Mutating an antibody Fv against Corynebacterium thioredoxin

The starting design is an antibody Fv that sits on Corynebacterium thioredoxin, with all three VH CDRs and the first and third VL CDRs facing the target.

Target sequence: MAESVTVTQDTFRSSVIDAGRPVIVDFWASWCGPCRQMEPVLDSIAEDYDGRVTVAKVNVDEERLLASMYQIMSIPALLVFKDGHKVAELHGKQSRAALAETLDALV

Starting design: VH: QVQLQESGPGLVKPSQTLSLTCSFSGFSASDVDFVVGWIRQPSGKGLEWLAHINVFDRKSYNPSLKSRLTISKDTSKNQVSLKITSVTAADTAVYFCAHFRRFFGSIPYWGQGTLVTVSS VL: DIQMTQSTSSLSASVGDRVTITCRASQSIDNELNWYQQKPGKAVKLLIYYASKLESGVPSRFSGSGSGTDYTLTISSLQQEDFATYFCQQSLIKPFTFGQGTKLEIK

Computed backbone of the complex, before any changes:
């Protein structure tokens, strides 16, 4: 029953920076085909890493300031945070195996 | 009307620092979508992205040149500057200032370019 | 770095011809592919972004297609003003990289 968390400018600190576990942040938009193709993969990650990693989603059309702060110029973009620090960036559509490899190194 | 104009020295001697200035109008350096940067084209060759800077002074550099590049912004003057240290003949090129789209990383607005020659 | 290859450096064509220019990326770029036109003494002009989206003010005879690693710019009926050099550029992963260009010349 693990689900991704929608994150905004106002909730980014509490949900991502101050989180007690690693967070993978999916920067997406409704017009982005590859982003939609990633949804099942990220849903699988949210279920399999429940309690160990949080999957967060940021809509770049709604959160333009947040996207600019992290220089998001292409999507999908996946930023991984641990202990309040960005520890990885993944650009473009990612396989489940690639995501698992990245996340397993951090849990 | 979006306009970008490059200003540079024309000729630079090897080992010196190349300084370029981009003056722009028709958009604000305070806009959330502000992304301005530099692309160069050596004579008869392809285009090479160098750097860009956004509204929050977040900077990106081409890794192959990163140790020699500095990009900066002066919001009050509507200017972006680029410095390249320790130049060689390989840095001879036409240098373009450009406004990048925040998404798709496309480049809808380019300056006309300014030629910089590195020669003894 | 993602290398962009335009296998044809020069192409001869006549007014009215259908022209196809190809671009290949060294890895999948998820449609983060842009096309530019360069003429001597003129500002570089963006034609196509996100593989297939037509930039405002660009004639509809220009179109883009492709996916993954292989992308195509098509000019459906070549006009006198279309003789220029055409570049592709990927914007998925920094550094942003360009193809070496395809010069379109009058036959």
């Amino acid at each position: 029953m693990a689900e991704s968390v929608t994150v905004t400018q106002d909730t980014f600190r509490s949900s991502v920076i101050d989180a007690g576990r690693p967070v993978i942040v999916d920067f997406w938009a409704s017009w982005c085909g590859p982003c939609r193709q990633m949804e099942p993969v990220l849903d699988s990650i949210a279920e399999d890493y429940d309690g160990r990693v949080t999957v967060a989603k940021v809509n770049v059309d709604e959160e333009r300031l947040l996207a600019s702060m992290y220089q998001i110029m292409s999507i999908p973009a996946l930023l991984v945070f641990k202990d309040g620090h960005k520890v990885a960036e993944l650009h473009g559509k990612q396989s489940r195996a690639a995501l698992a490899e990245t996340l397993d190194a951090l849990v | 009307q979006v306009q970008l104009q490059e200003s540079g020295p024309g000729l630079v001697k090897p080992s010196q620092t190349l300084s370029l200035t981009c003056s722009f109008s028709g958009f604000s350096a305070s806009d959330v979508d502000f992304v301005v940067g530099w692309i160069r084209q050596p004579s008869g060759k392809g285009l090479e992205w160098l750097a860009h800077i956004n509204v929050f002074d977040r900077k990106s550099y081409n890794p192959s040149l990163k140790s020699r590049l500095t990009i900066s912004k002066d919001t009050s003057k509507n200017q972006v500057s680029l410095k390249i240290t320790s130049v060689t003949a390989a840095d001879t090129a036409v240098y373009f200032c450009a406004h990048f789209r925040r998404f798709f990383g496309s480049i809808p607005y380019w300056g006309q370019g300014t030629l910089v020659t590195v020669s003894s | 770095d993602i290398q962009m290859t335009q296998s044809t450096s020069s192409l001869s064509a006549s007014v009215g011809d259908r022209v196809t220019i190809t671009c290949r990326a060294s890895q999948s770029i998820d449609n983060e592919l842009n096309w530019y036109q360069q003429k001597p003494g003129k500002a570089v002009k963006l034609l196509i972004y996100y593989a297939s989206k037509l930039e405002s003010g660009v004639p509809s005879r220009f179109s883009g297609s492709g996916s993954g690693t292989d992308y195509t710019l098509t000019i459906s009926s070549l006009q006198q003003e279309d003789f220029a050099t055409y570049f592709c550029q990927q914007s998925l992963i920094k550094p942003f990289t360009f193809g070496q260009g395809t010069k379109l010349e009058i036959k």

Numbering is sequential along each chain, and antibody residues are marked VH or VL. VH Val32, Asp33 and Phe56 lie against the target helix bearing Arg64, Leu65, Ser68 and Met69. Side chains from both antibody chains surround Met73 in the following target loop, and VL reaches on to target Ser74, Ile75 and His91. All structures here are computational predictions, and every effect is calculated from the modelled interface rather than measured.

1. What does VH Val32→Trp/Phe56→Asp do? The variant is expected to be a far weaker binder. In the parent sequence, the best design so far, both side chains rest on target Leu65. The variant cannot be placed reliably, so crowding by tryptophan and a charge beside a hydrophobic patch are only possible causes.

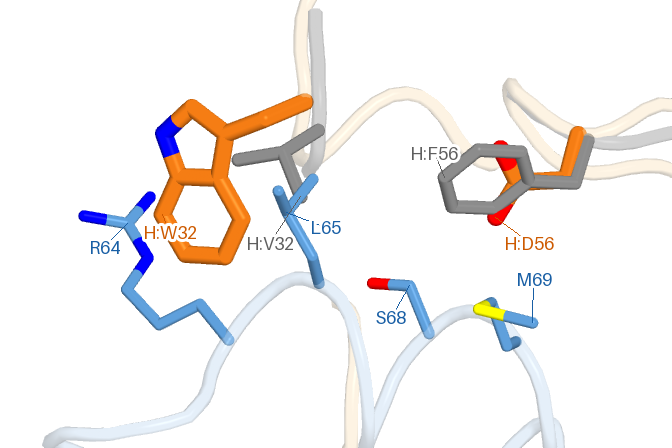
VH Val32→Trp/Phe56→Asp is overlaid on the parent pose near target Arg64, Leu65, Ser68 and Met69, with old side chains gray, new ones orange and target residues blue. Only one of the repeated predictions is pictured each time, with dashes for its possible hydrogen bonds; a bond that most other predictions lack is treated as absent in the text.

2. How does VH Phe56→Tyr/Ser60→Gln fare? It is less likely to bind, by the model. Tyrosine keeps the phenylalanine's helix contacts, whereas glutamine lies against target Gln71 without the serine's hydrogen bond, a loss that may explain the decline.

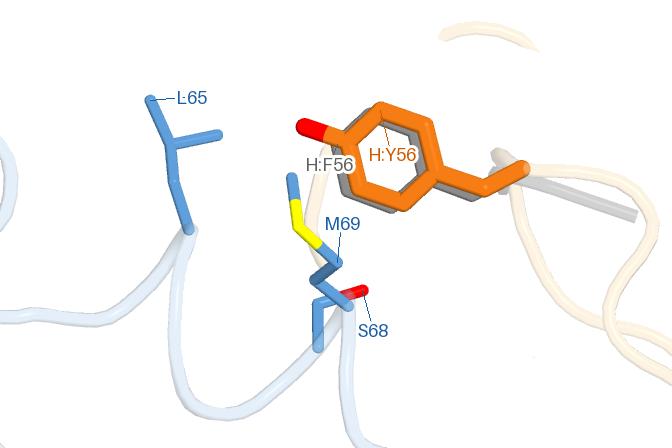
VH Phe56→Tyr is shown with target Leu65, Ser68 and Met69.

3. What follows from VH Asp33→Trp/Ser60→Gln? A weaker binder is expected. Tryptophan trades the salt bridge to target Arg64 for packing on Arg64 and Ser68. The hydrogen bond to target Gln71 also goes, and VH Val35 leaves target Met73, so the blame cannot be assigned.

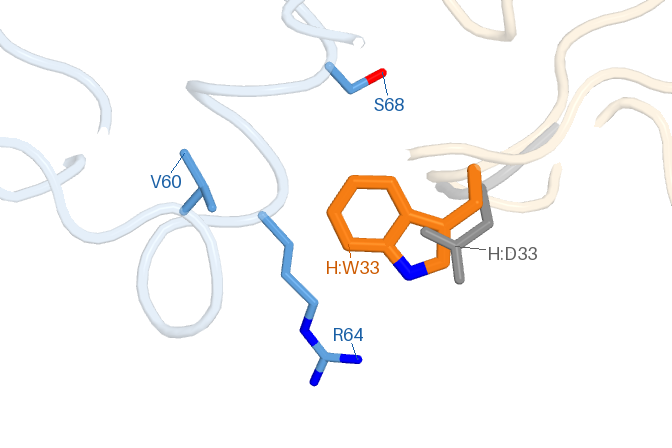
VH Asp33→Trp appears beside target Val60, Arg64 and Ser68.

4. What about VH Val32→Ser/Asp33→Ser? By the model, binding is much less likely, and no dependable pose emerges. Small, neutral serines probably cannot replace the valine's packing on target Leu65 or the aspartate's charge pairing with target Arg64.

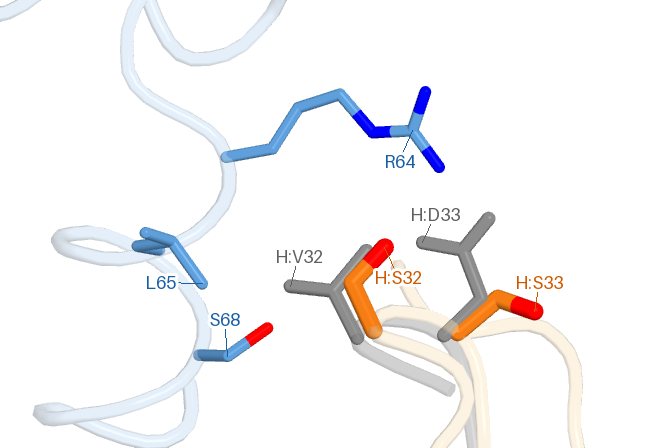
VH Val32→Ser/Asp33→Ser is overlaid on the parent pose near target Arg64, Leu65 and Ser68.

5. How does VH Arg58→Phe/Lys59→Ser compare? This variant is expected to be a stronger binder and becomes the parent sequence. Arginine hydrogen-bonded to the backbone of target Met69; phenylalanine packs against that residue and keeps contact with target Gln71. A ring plausibly suits the nonpolar methionine, though its effect is not isolated. VH residue 59 only grazes target Gln71 in either form.

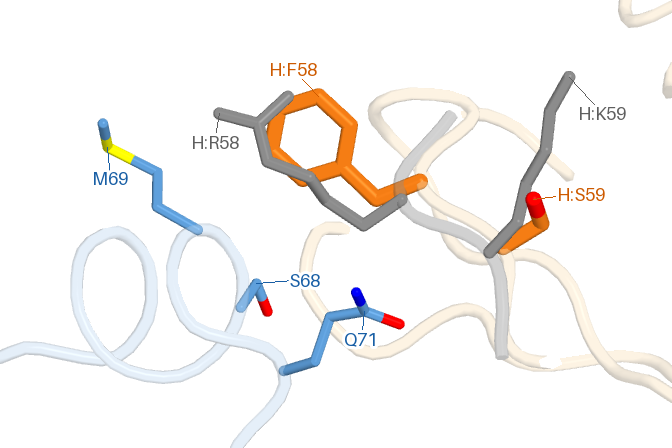
VH Arg58→Phe/Lys59→Ser is shown with target Ser68, Met69 and Gln71.

6. What happens with VH Val32→Ala/Ser60→Tyr? The prediction is a much weaker binder, with no trustworthy placement. Alanine may be too short to cover target Arg64 and Leu65 as valine does, and tyrosine too large to reproduce the serine's hydrogen bond to target Gln71.

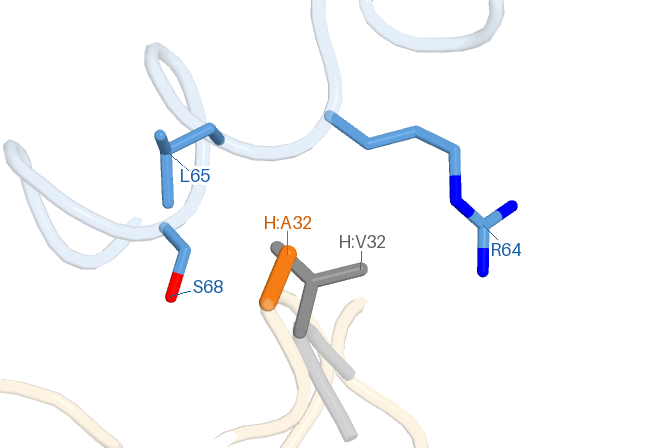
VH Val32→Ala appears beside target Arg64, Leu65 and Ser68.

7. What is the effect of VH Val35→Leu/Arg102→Ser? The variant is far less likely to bind, by the model. Leucine still meets target Met73. Serine removes a positive charge close to target Arg64 but also gives up the packing there. That packing may outweigh the repulsion, or leucine may fit less well than valine.

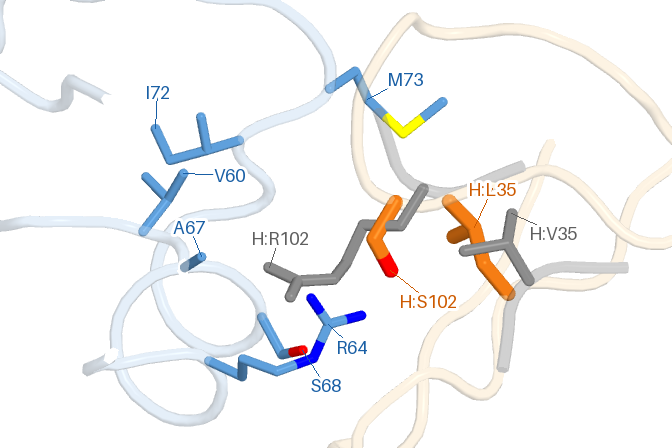
VH Val35→Leu/Arg102→Ser is shown with target residues including Arg64, Ile72 and Met73.

8. How does VH Phe56→Met/Ser60→Asn with VL Leu92→Ile perform? It is expected to bind far more weakly. Asparagine and isoleucine preserve the hydrogen bonds to target Gln71 and Ser74. Methionine keeps target Met69 but loses Leu65 and Ser68, which suggests that the ring's broad coverage of the helix matters.

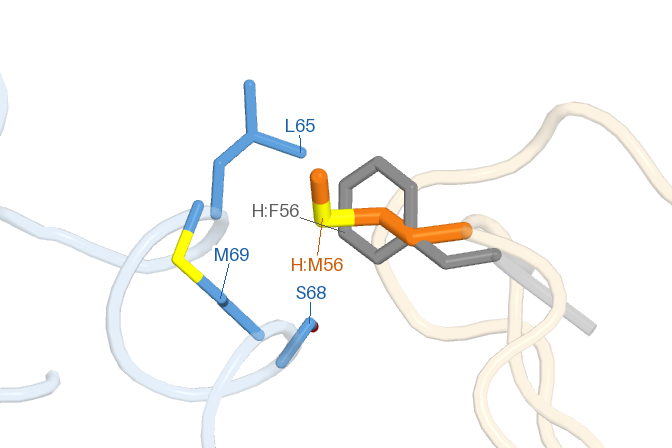
VH Phe56→Met appears beside target Leu65, Ser68 and Met69.

9. What comes of VH Val32→Tyr with VL Glu32→Asp/Phe96→Leu? The model makes binding much less likely. Tyrosine retains the valine's contacts, but the shorter aspartate hardly reaches target Ser74, and leucine loses the phenylalanine's hold on target Met73. The contacts point tentatively to the VL mutations.

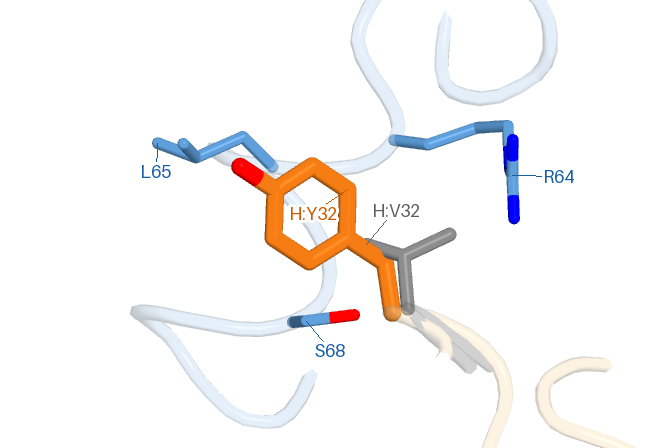
VH Val32→Tyr is shown with target Arg64, Leu65 and Ser68.

10. And VH Val55→Thr with VL Leu92→Thr/Phe96→Asp? A far weaker binder is expected. VH residue 55 stays marginal, while VL residue 92 loses its backbone hydrogen bond to target Ser74. Both VL residue 96 and VH His52 leave target Met73, whose nonpolar side chain is probably a poor neighbour for aspartate.

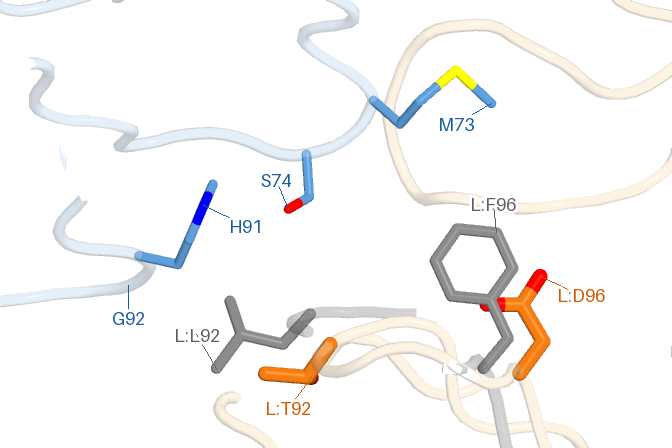
VL Leu92→Thr/Phe96→Asp appears beside target Met73, Ser74, His91 and Gly92.

11. Where does VH Phe56→Ala/Ser59→Lys lead? Binding becomes far less likely, by the model. Alanine cannot reach target Leu65, VH Val32 loses that contact too, and the lysine only brushes target Gln71. New hydrogen bonds from VH His52 and the VH Phe58 backbone to target Gln71 apparently fail to compensate.

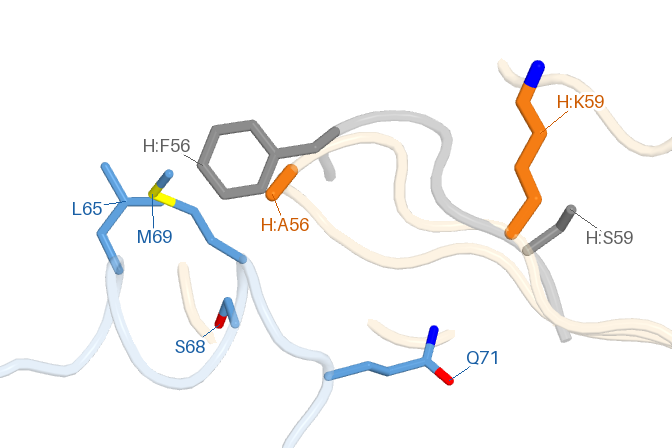
VH Phe56→Ala/Ser59→Lys is shown with target Leu65, Ser68, Met69 and Gln71.

12. What does VH Phe56→Ala/Ser60→Asn with VL Ser91→Thr produce? The variant is expected to be a much weaker binder. Asparagine keeps the bond to target Gln71, and VL residue 91 remains peripheral. The likelier costs are that alanine gives up target Leu65 and Ser68, and that VL Leu92 loses its backbone bond to target Ser74.

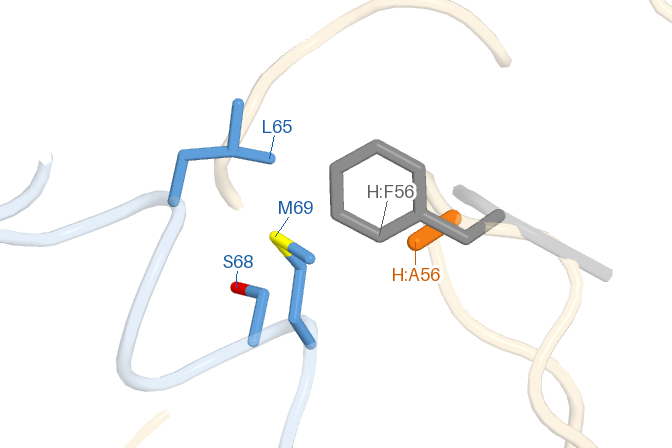
VH Phe56→Ala appears beside target Leu65, Ser68 and Met69.

13. How does VH Val32→Pro with VL Glu32→Tyr fare? It is more likely to bind, by the model, and both mutations join the parent sequence. Proline preserves the valine's helix contacts. Tyrosine keeps the glutamate's packing on target Ser74, adds packing on Ile75 and hydrogen-bonds to that residue's backbone. Elsewhere, VL Ser91 gains a backbone bond to target Ser74, while VH Phe104 loses one to Met73. The tyrosine's reach and a loop stiffened by proline could each contribute.

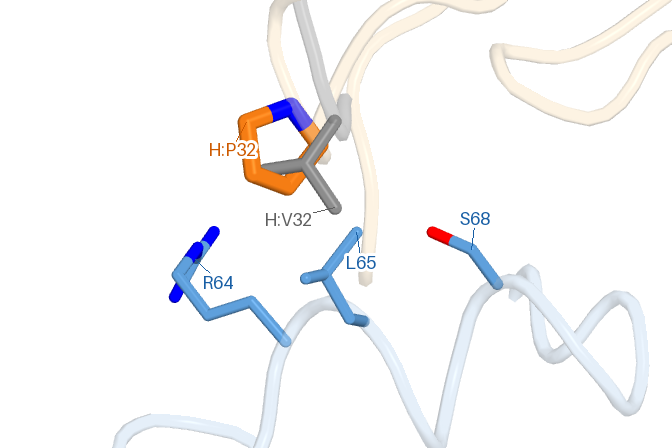
VH Val32→Pro is shown with target Arg64, Leu65 and Ser68.

14. What happens with VH Gly105→Arg and VL Asp30→Ile? Predicted binding is far weaker, and the pose is uncertain. In the parent sequence, the glycine pairs backbone to backbone with target Met73, and the aspartate hydrogen-bonds to the backbone of target Lys93. Arginine may not fit so close an approach, and an isoleucine side chain cannot hydrogen-bond.

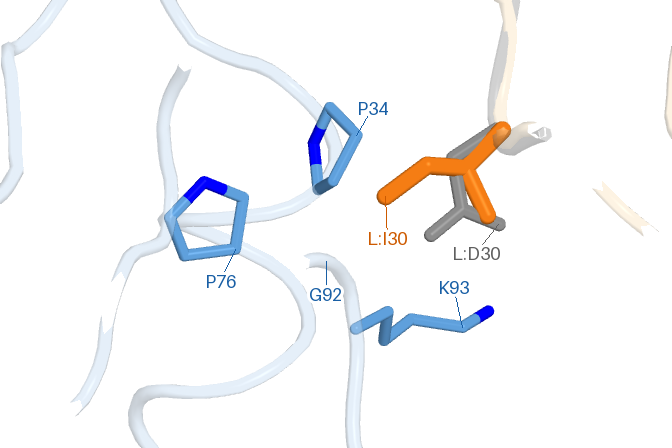
VL Asp30→Ile is overlaid on the parent pose near target Pro34, Pro76, Gly92 and Lys93.

15. What about VL Tyr32→Asn/Ser91→Thr? By the model, this variant is less likely to bind. Threonine keeps the backbone bond to target Ser74, but asparagine seems too short to replace the tyrosine's packing and hydrogen bond at target Ile75. VH Arg102 and Phe103 also shed contacts.

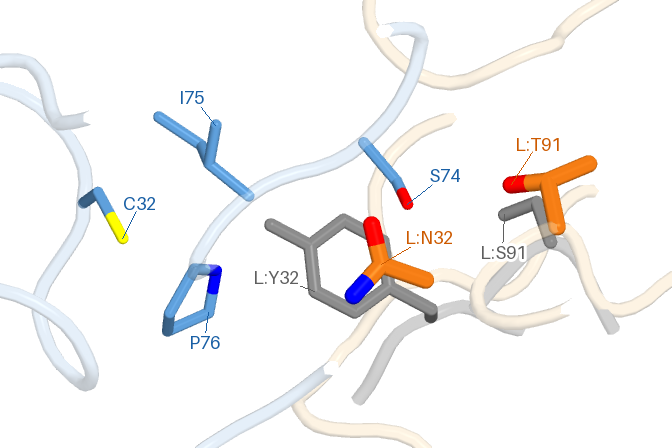
VL Tyr32→Asn/Ser91→Thr appears beside target Cys32, Ser74, Ile75 and Pro76.

16. How does VH Asn54→Tyr/Ser59→Lys/Ser60→Asn compare? A stronger binder is expected, and all three mutations are kept. VH residue 54 exchanges a hydrogen bond to the backbone of target Ser68 for one to that of Gln71, and now packs against target Ser68, Gln71 and Met73. VH Asn60 keeps the bond to target Gln71 and adds packing, VL Lys94 gains a bond to that residue's backbone, and VH Lys59 stays marginal. Together these gains seem to outweigh contacts lost by VH Phe56 and Phe58.

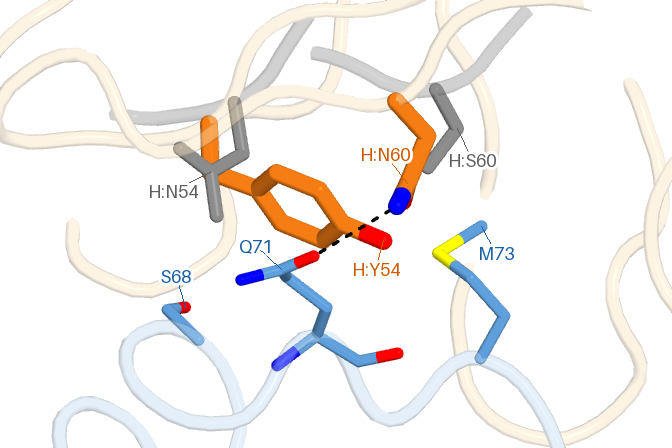
VH Asn54→Tyr/Ser60→Asn is shown with target Ser68, Gln71 and Met73.

Variant 16 is the best overall and is expected to be a far stronger binder than the starting design. It carries VH Val32→Pro/Asn54→Tyr/Arg58→Phe/Ser60→Asn and VL Glu32→Tyr, and its interface is predicted with confidence.

Final design: VH: QVQLQESGPGLVKPSQTLSLTCSFSGFSASDPDFVVGWIRQPSGKGLEWLAHIYVFDFKNYNPSLKSRLTISKDTSKNQVSLKITSVTAADTAVYFCAHFRRFFGSIPYWGQGTLVTVSS VL: DIQMTQSTSSLSASVGDRVTITCRASQSIDNYLNWYQQKPGKAVKLLIYYASKLESGVPSRFSGSGSGTDYTLTISSLQQEDFATYFCQQSLIKPFTFGQGTKLEIK

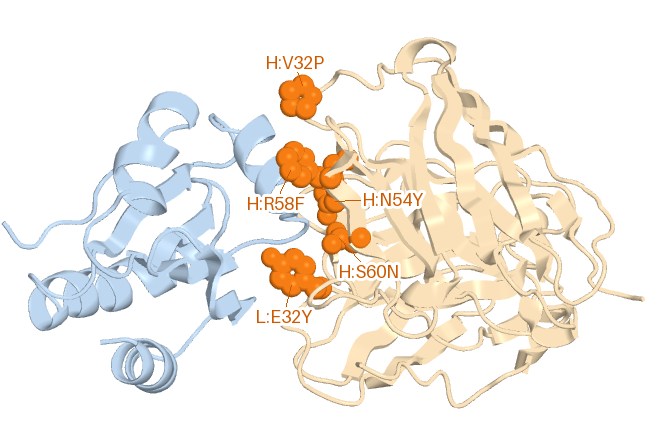
The whole final complex has the target in pale blue, the antibody in pale orange and the side chains that differ from the start as orange spheres.

The predictions favor a largely nonpolar enclosure for target Met73, including VH Val35, His52, Tyr54, Phe100 and Phe103 and VL Phe96, with VH Phe103 and Phe104 covering target Trp31. Along the target helix, they favor proline or valine at VH 32, aspartate at VH 33 opposite Arg64, and phenylalanines at VH 56 and 58 for Leu65 and Met69. The target loop from Gln71 to Ile75 appears to suit side chains that both pack and hydrogen-bond: tyrosines at VH 54 and VL 32, and asparagine at VH 60.

They disfavor replacing the phenylalanine at VH 56 or VL 96, shortening VL 32 or VH 102, putting glutamine or tyrosine at VH 60, and adding bulk at VH Gly105. Because every variant combines mutations, these preferences for single positions remain inferences.